# Mutating a nanobody against a NadR-like protein

The target is a NadR-like protein from Desulfovibrionaceae, possibly a single domain of it.

Target sequence: MPTRIVILGSESTGKTTLAIKLAEYFKVDFAKEYLREYFEMKNGILTIDDAIPIAMGQLENERLLEKKGYAPLICDTDIISSIVYSKYYFGKCPAWIEDQFSKRSRTHYLLCDIDVPWVADGQRDKPEKREHMQNLFLNELRARNMSFDIISGDIETRLEKSVSIISDL

Starting nanobody, numbered sequentially along the chain: QVQLVESGGGLVQAGGSLRLSCAASGSTDSMLTLGWYRQAPGKERELVAAILIALGLTYYADSVKGRFTISRDNAKNTVYLQMNSLKPEDTAVYYCAALRRRSAPYYWGQGTQVTVSS

Modelled complex:
Amino acid sequence: MPTRIVILGSESTGKTTLAIKLAEYFKVDFAKEYLREYFEMKNGILTIDDAIPIAMGQLENERLLEKKGYAPLICDTDIISSIVYSKYYFGKCPAWIEDQFSKRSRTHYLLCDIDVPWVADGQRDKPEKREHMQNLFLNELRARNMSFDIISGDIETRLEKSVSIISDL
Amino acid sequence: QVQLVESGGGLVQAGGSLRLSCAASGSTDSMLTLGWYRQAPGKERELVAAILIALGLTYYADSVKGRFTISRDNAKNTVYLQMNSLKPEDTAVYYCAALRRRSAPYYWGQGTQVTVSS
Repeated sequence: MPTRIVILGSESTGKTTLAIKLAEYFKVDFAKEYLREYFEMKNGILTIDDAIPIAMGQLENERLLEKKGYAPLICDTDIISSIVYSKYYFGKCPAWIEDQFSKRSRTHYLLCDIDVPWVADGQRDKPEKREHMQNLFLNELRARNMSFDIISGDIETRLEKSVSIISDL
Repeated sequence: QVQLVESGGGLVQAGGSLRLSCAASGSTDSMLTLGWYRQAPGKERELVAAILIALGLTYYADSVKGRFTISRDNAKNTVYLQMNSLKPEDTAVYYCAALRRRSAPYYWGQGTQVTVSS
């Protein structure tokens, strides 16, 4: 099975931009973050029950790329973000998501740093939320002994470092 | 468009069993997940069970785990909820809901009543 490369980070950290650039470099597609699509469809308040269909959608996005035979598998987040966001917004995470996460293997995380300039988008005008979310992701990766690197710098620097890391895996 | 029709509800004694069906029709080829939700009087709607259609991966709420089983008959575009060891607190209107891929709305059935007498 190919190594899964997961780009991780909160909003406004350049996560999706890096995923696009890596997919272009390796000439593959990437698994899109399903939460964005789900949120647009719901157009409303999310509850902890929404974590289940969101996680299922994310797993399906990965499956579709696996079926195409892409290597490496580039993912714009994975279900570790379901764990982090569920804990943050609801104080708990469904045990089912924990179980699905525990079954995963051959995953390396690229955690996007918060050194990218913060850009206000009307509903997220407090940069300290980025730092808090960054710490939550970092703590989760460390607590689970996950393989990861922190990716900093402008997009070209991030791409160069990410390619080097992926090539050494 | 997807249409969902629930059936199989009814009145049952505590400890009994029912099998709910959710028949899907229309543009079903892009369906991603199907879930069973329930809403008891005076309570919020809650997710009871769900299935990721392509993989057959299932989820169960803690309150029903071990008693309820979700399954799918791909040939009939039908999803089932087998409910065993029913309790009075399982009394609710049960809805199936489907999520389609890519900008698809959430589709809901009209619901089927399940009543478990003590």

All structures and binding outcomes here come from computation, not from measurement.

## Mutant 1: A54Y

It would seem that A54Y leaves predicted affinity for the target much lower. The binder's A54, in CDR2, only grazes target E60 and R63, and with tyrosine there the complex cannot be modelled reliably. The ring may be too bulky for this spot. The starting design remains the best so far.

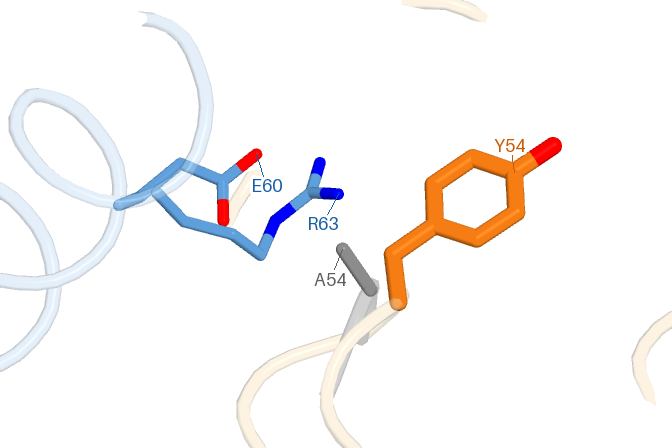
A54Y laid onto the earlier pose near target E60 and R63, with the old side chain gray, the new one orange and target residues blue. Each close-up shows one of several predicted models, with close polar atoms joined by dashes; the text goes by what most predictions agree on, which may be fewer bonds.

## Mutant 2: L32F, L55G, Y59D, Y106K

If these mutations are applied to the binder, binding is predicted to fall sharply. In the starting design, L32 in CDR1 rests against target Y34 and E60, L55 against R63, Y59 against I52 and W96, and Y106 in CDR3 against Y38 and K42. The mutant has no dependable binding mode. Trading aromatic rings for charges and deleting a leucine side chain plausibly costs nonpolar contact, but no single mutation can be blamed.

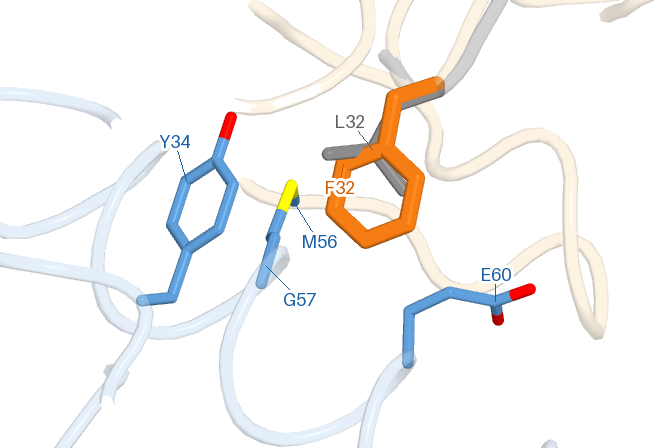
L32F laid onto the earlier pose beside target Y34, M56, G57 and E60.

## Mutant 3: Y106W

After Y106W, the predicted affinity for the target is much higher. Tryptophan keeps the contact with target Y38 and exchanges K42 for D50 and P53. Elsewhere, binder Y37 gains a hydrogen bond to target D50, L99 reaches P53, and the backbone of R100 bonds to target Y34. The broader indole ring probably covers the Y38 and P53 surface more fully than tyrosine does. This mutant becomes the best design so far.

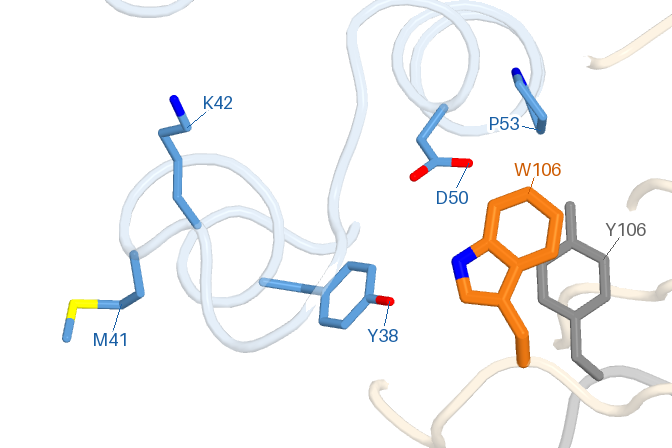
Y106W among target Y38, M41, K42, D50 and P53.

## Mutant 4: L52E

It would seem that L52E greatly weakens predicted binding. Like the leucine, the new CDR2 glutamate lies against target M56 and E60, but it brings a negative charge close to that of E60. Repulsion and a poorer match to the nonpolar methionine are the likely costs. Binder A54 gains a backbone hydrogen bond to E60 and L55 reaches target L64, while L57 loses target Q100. L52 stays.

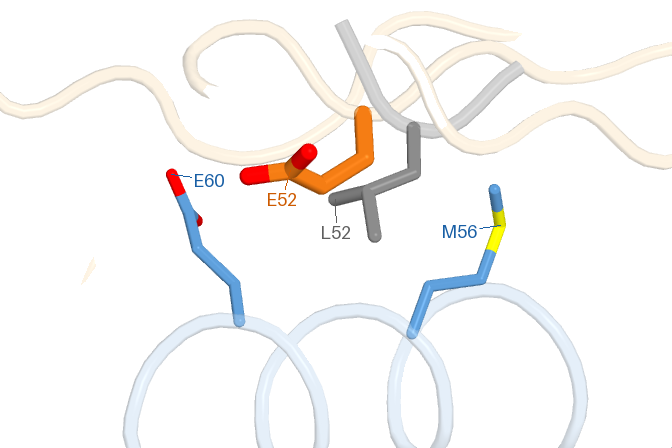
L52E next to target M56 and E60.

## Mutant 5: A50Y, L55Y, R100Y, R101V

If this set is introduced, binding is expected to go down steeply. Beforehand, binder A50 touches target M56, L55 leans on R63, the R100 backbone bonds to Y34, and R101 brushes Y34, N61 and L64. No trustworthy complex emerges for the mutant. A tyrosine might crowd M56 where alanine fits, though that mutation is not tested alone. The set is dropped.

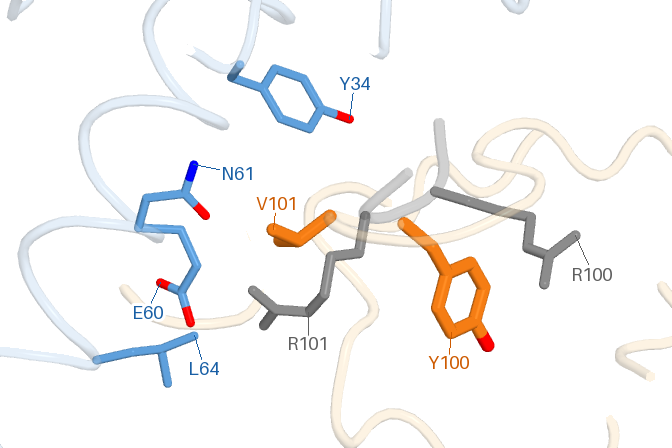
R101V and R100Y with target Y34, E60, N61 and L64.

## Mutant 6: A104K

After A104K, the computed affinity is higher. Neither alanine nor lysine holds a steady target contact at this CDR3 position. Binder A54 settles against target R63, but the bond from binder Y37 to target D50 disappears, as do the contacts of L52 with E60 and L99 with P53. These changes do not explain the gain. K104 joins W106 in the best design so far.

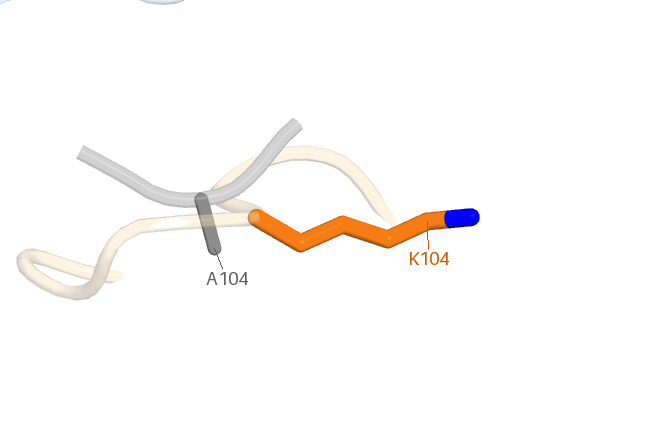
A104K, with the old binder laid onto the new pose and no target residue close enough to draw.

## Mutant 7: L32Y, L55Y, Y59S, R101I

It would seem that these mutations leave predicted affinity far lower. The nanobody docks in a different way. Binder position 32 moves from target Y34, G57 and E60 to L46, Y89 and F90, and position 55 leaves R63 for E11, E33, L35 and Y85. S59 meets target F39 and K42 instead of I52 and W96, while I101 touches Y89 where arginine had hydrogen-bonded to N61. New contacts need not be progress when they come at the price of the original site, and the mutant is set aside.

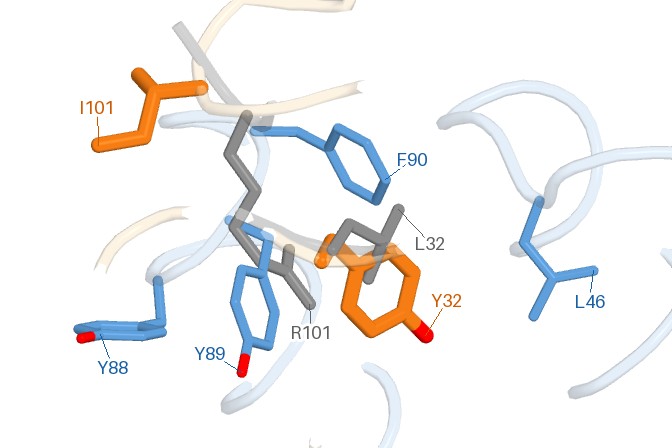
L32Y and R101I near target L46, Y88, Y89 and F90, with the old binder laid onto the new pose.

## Mutant 8: L32R, I51Q, L55W, Y59S

If the binder takes these mutations, predicted binding drops heavily. Binder I51 only skims target M56, but L32, L55 and Y59 cover much of the site, including target Y34, R63 and W96 respectively. The mutant's placement is uncertain. Serine cannot supply a ring's surface, and arginine puts a charge where leucine fitted, so several causes are possible. None of the mutations is kept.

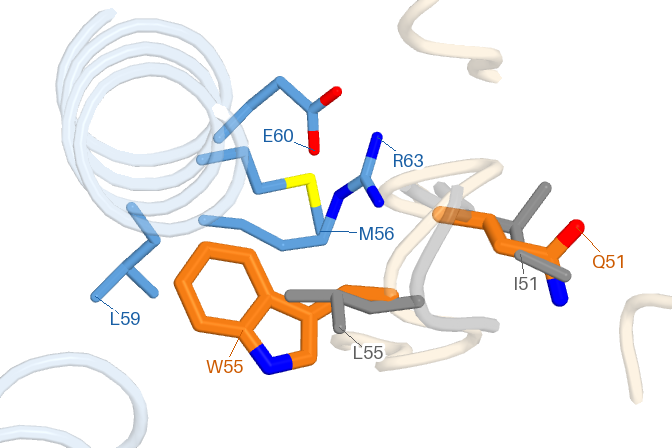
L55W and I51Q laid onto the earlier pose by target M56, L59, E60 and R63.

## Mutant 9: L52T, A54S, T58S, Y59H

After these CDR2 mutations, the modelled affinity is lower. Binder T52 still touches target M56, and S54 hydrogen-bonds to E60 through both side chain and backbone. However, position 58 loses its backbone bond to target W96, and H59 retains I52 but not W96. Binder L57 also loses target Q100, while L32 gains N61 and T33 gains P53. The looser hold on W96 may outweigh the additions. The best design so far is unchanged.

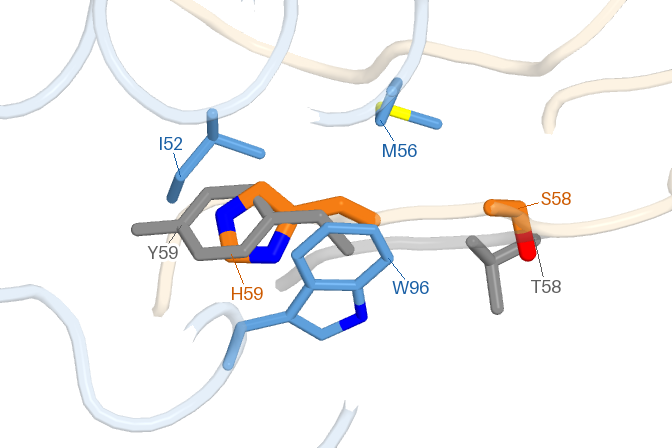
Y59H and T58S beside target I52, M56 and W96.

## Mutant 10: T33S, I51F, L99T, R100K

It would seem that this combination cuts predicted affinity severely. In the best design so far, binder T33 sits against target M56, I51 is at that residue's fringe, L99 meets Y38, and R100 has no stable contact. The mutant yields no convincing complex. T33S and L99T both trim nonpolar surface, which could contribute, and the set is rejected.

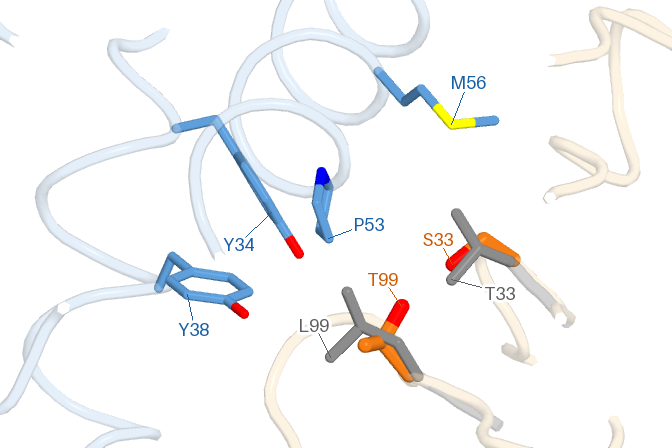
L99T and T33S with target Y34, Y38, P53 and M56.

## Mutant 11: T33S, L55S, L99Y, S103N

If these mutations are made, binding is predicted to go down substantially. They alter the binder side chains facing target M56, R63 and Y38, along with S103, which has no lasting contact. The mutant cannot be positioned reliably. T33S and a replacement of L99 recur from the previous mutant, which makes them suspects without isolating either. The set is not carried forward.

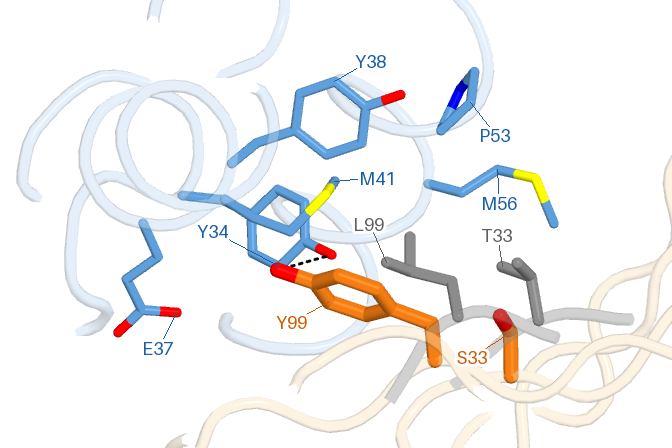
L99Y and T33S near target Y34, E37, Y38, M41, P53 and M56.

## Mutant 12: R101L

After R101L, the predicted affinity is much lower. The CDR3 arginine hydrogen-bonds to target N61, whereas leucine lies against Y34, and binder L57 loses its contact with target Q100. In this version of the binder, the new nonpolar contact apparently does not make up for what is lost. R101 is retained.

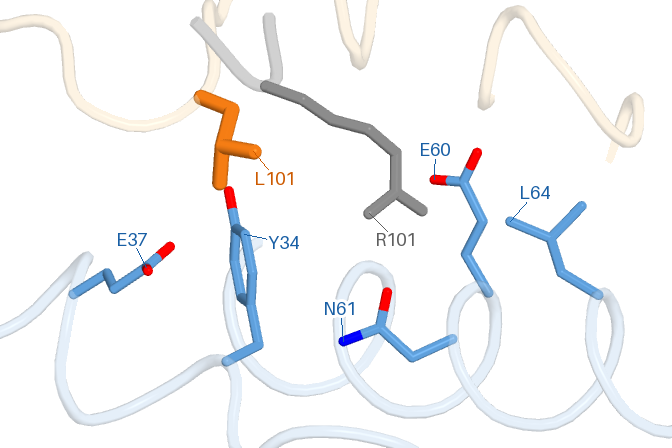
R101L among target Y34, E37, E60, N61 and L64.

## Mutant 13: W106H

It would seem that W106H leaves computed affinity far lower. Binder W106 lies against target Y38, and with histidine no reliable binding mode is found. Histidine is aromatic, but smaller and more polar. Together with the gain from Y106W, this suggests that a broad nonpolar ring is what counts here. W106 stays.

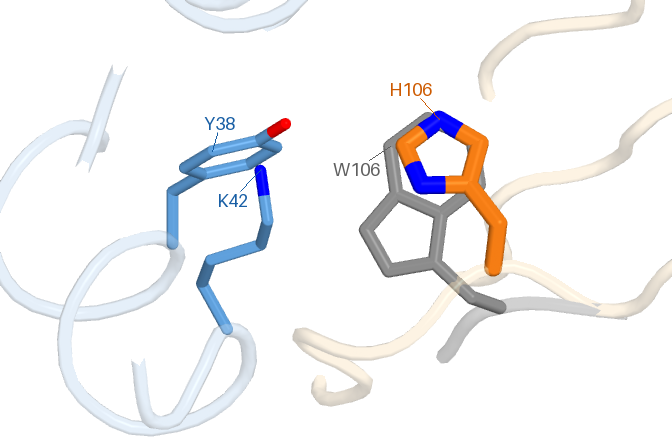
W106H laid onto the earlier pose near target Y38 and K42.

## Mutant 14: A54S, T58P, R101L, P105Q

If these mutations are applied, binding is predicted to go up. Binder S54 keeps alanine's contact with target R63 and adds hydrogen bonds to E60 and R63. P58 preserves the backbone bond to W96. L101 gives up target N61, but lies against Y34 and E60 and bonds to Y34 through its backbone. Q105 loses proline's contact with target M41, while neighboring K104 now reaches Y34 and E37. Target M56 gains binder L32 and loses A50.

R101L alone is predicted to hurt badly, and A54S also appears in the weaker mutant 9, so context matters. Removing P105 may let CDR3 settle differently, but no mutation can take the credit alone. The whole set enters the best design so far.

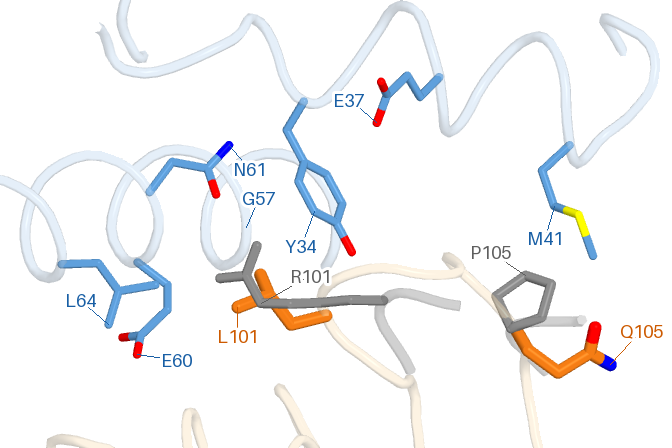
R101L and P105Q with target Y34, E37, M41, E60 and N61.

## Mutant 15: L52Y, P58E, Y59L, S103P

After these mutations, the expected affinity is far lower. Before the change, binder L52 covers target M56, the P58 backbone bonds to W96, Y59 spans I52 and W96, and S103 just reaches M41. The mutant has no credible modelled complex. Reshaping the CDR2 face while stiffening CDR3 with proline may disturb the fit in several places. The set is discarded.

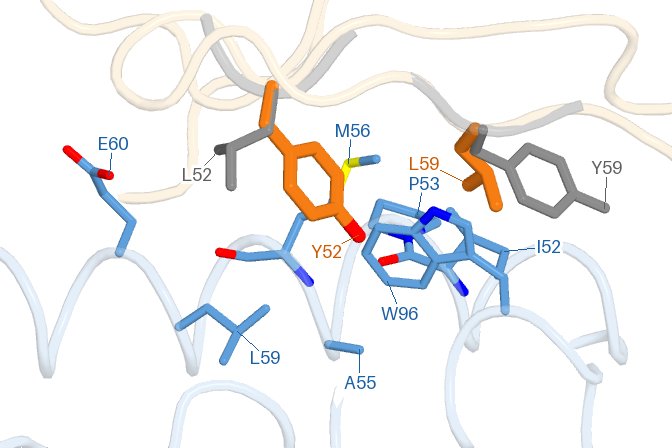
L52Y and Y59L laid onto the earlier pose near target I52, M56, E60 and W96.

## Mutant 16: L57I

It would seem that L57I leaves predicted affinity about where it was. Both side chains rest against target W96. They share size and nonpolar character, so this CDR2 position appears to tolerate the different branching. With no clear gain, L57 stays.

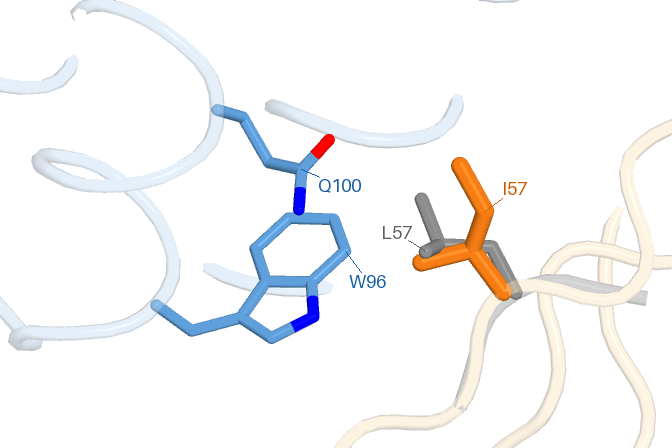
L57I beside target W96 and Q100.

## Mutant 17: L32A, S54N, Y59L, L101W

If the binder receives this set, computed binding falls markedly. In the best design so far, L32 nestles among target Y34, M56, G57 and E60, with L101 also on Y34 and E60. S54 bonds to E60 and R63, and Y59 covers I52 and W96. The mutant cannot be placed with confidence. Alanine could leave a gap, and tryptophan or asparagine could crowd their sites, but these effects cannot be separated. Nothing is adopted.

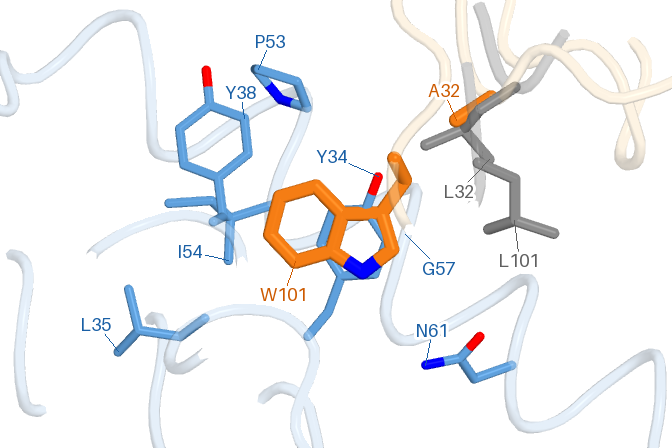
L101W and L32A laid onto the earlier pose by target Y34, Y38, P53, G57 and N61.

## Mutant 18: L57N, L99I, K104W, W106Q

After these mutations, the predicted affinity is much lower. The binder shifts on the target. K104 had lain along target Y34, E37, Y38 and M41, forming a salt bridge with E37, whereas W104 touches Y38 and I54. Q106 loses tryptophan's hydrogen bond to Y38 and its contact with P53. I99 moves from target Y38 to P53, and N57 holds W96 by a backbone bond instead of nonpolar contact. Binder M31 and L52 gain target E60, but L32 loses Y34, M56 and G57. Losing both the salt bridge and the ring at 106 probably contributes, and the mutant is dropped.

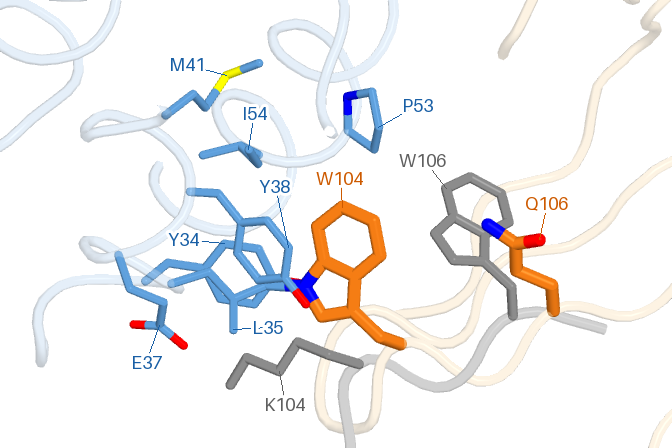
K104W and W106Q among target Y34, E37, Y38, M41, P53 and I54.

## The resulting design

Mutant 14 is the best overall, carrying A54S, T58P, R101L, A104K, P105Q and Y106W. Its interface is modelled with confidence, and it is predicted to bind far better than the starting design.

Final sequence: QVQLVESGGGLVQAGGSLRLSCAASGSTDSMLTLGWYRQAPGKERELVAAILISLGLPYYADSVKGRFTISRDNAKNTVYLQMNSLKPEDTAVYYCAALRLRSKQWYWGQGTQVTVSS

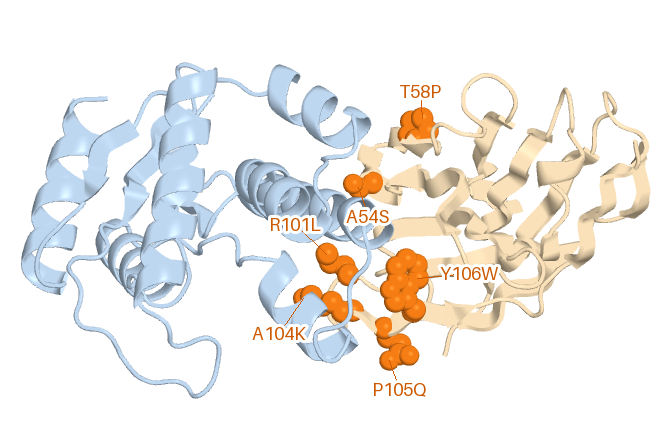
The whole final complex, with the target pale blue, the binder pale orange and side chains that differ from the start as orange spheres.

## What this target wants from a binder

The predictions favor nonpolar coverage of a helical surface, supported by well-placed polar bonds. The clearest preference is tryptophan at binder position 106, against target Y38 and P53. Nearby, binder L99 meets Y38, L32 and L101 cover Y34 and E60, and L32, T33 and L52 gather around M56. Target I52 and W96 are served by binder Y59, with leucine or isoleucine at 57 and a backbone bond from 58 also holding W96. Framework L47 adds contact with target I52 and a backbone bond to D49.

Among polar groups, the favored design has a small serine at 54, bonding to target E60 and R63 while L55 leans on R63. Lysine at 104 pairs with target E37, although its predicted benefit appears before that salt bridge does. S54, P58, L101 and Q105 are supported only as a set.

The predictions argue against tyrosine at 54, a negative charge at 52 beside target E60, histidine at 106, and R101L without its companion mutations. Every mutant that replaces L32, L55, Y59 or L99 also fares worse in the models. Those changes always come with others, so keeping these residues is a cautious default rather than a demonstrated requirement.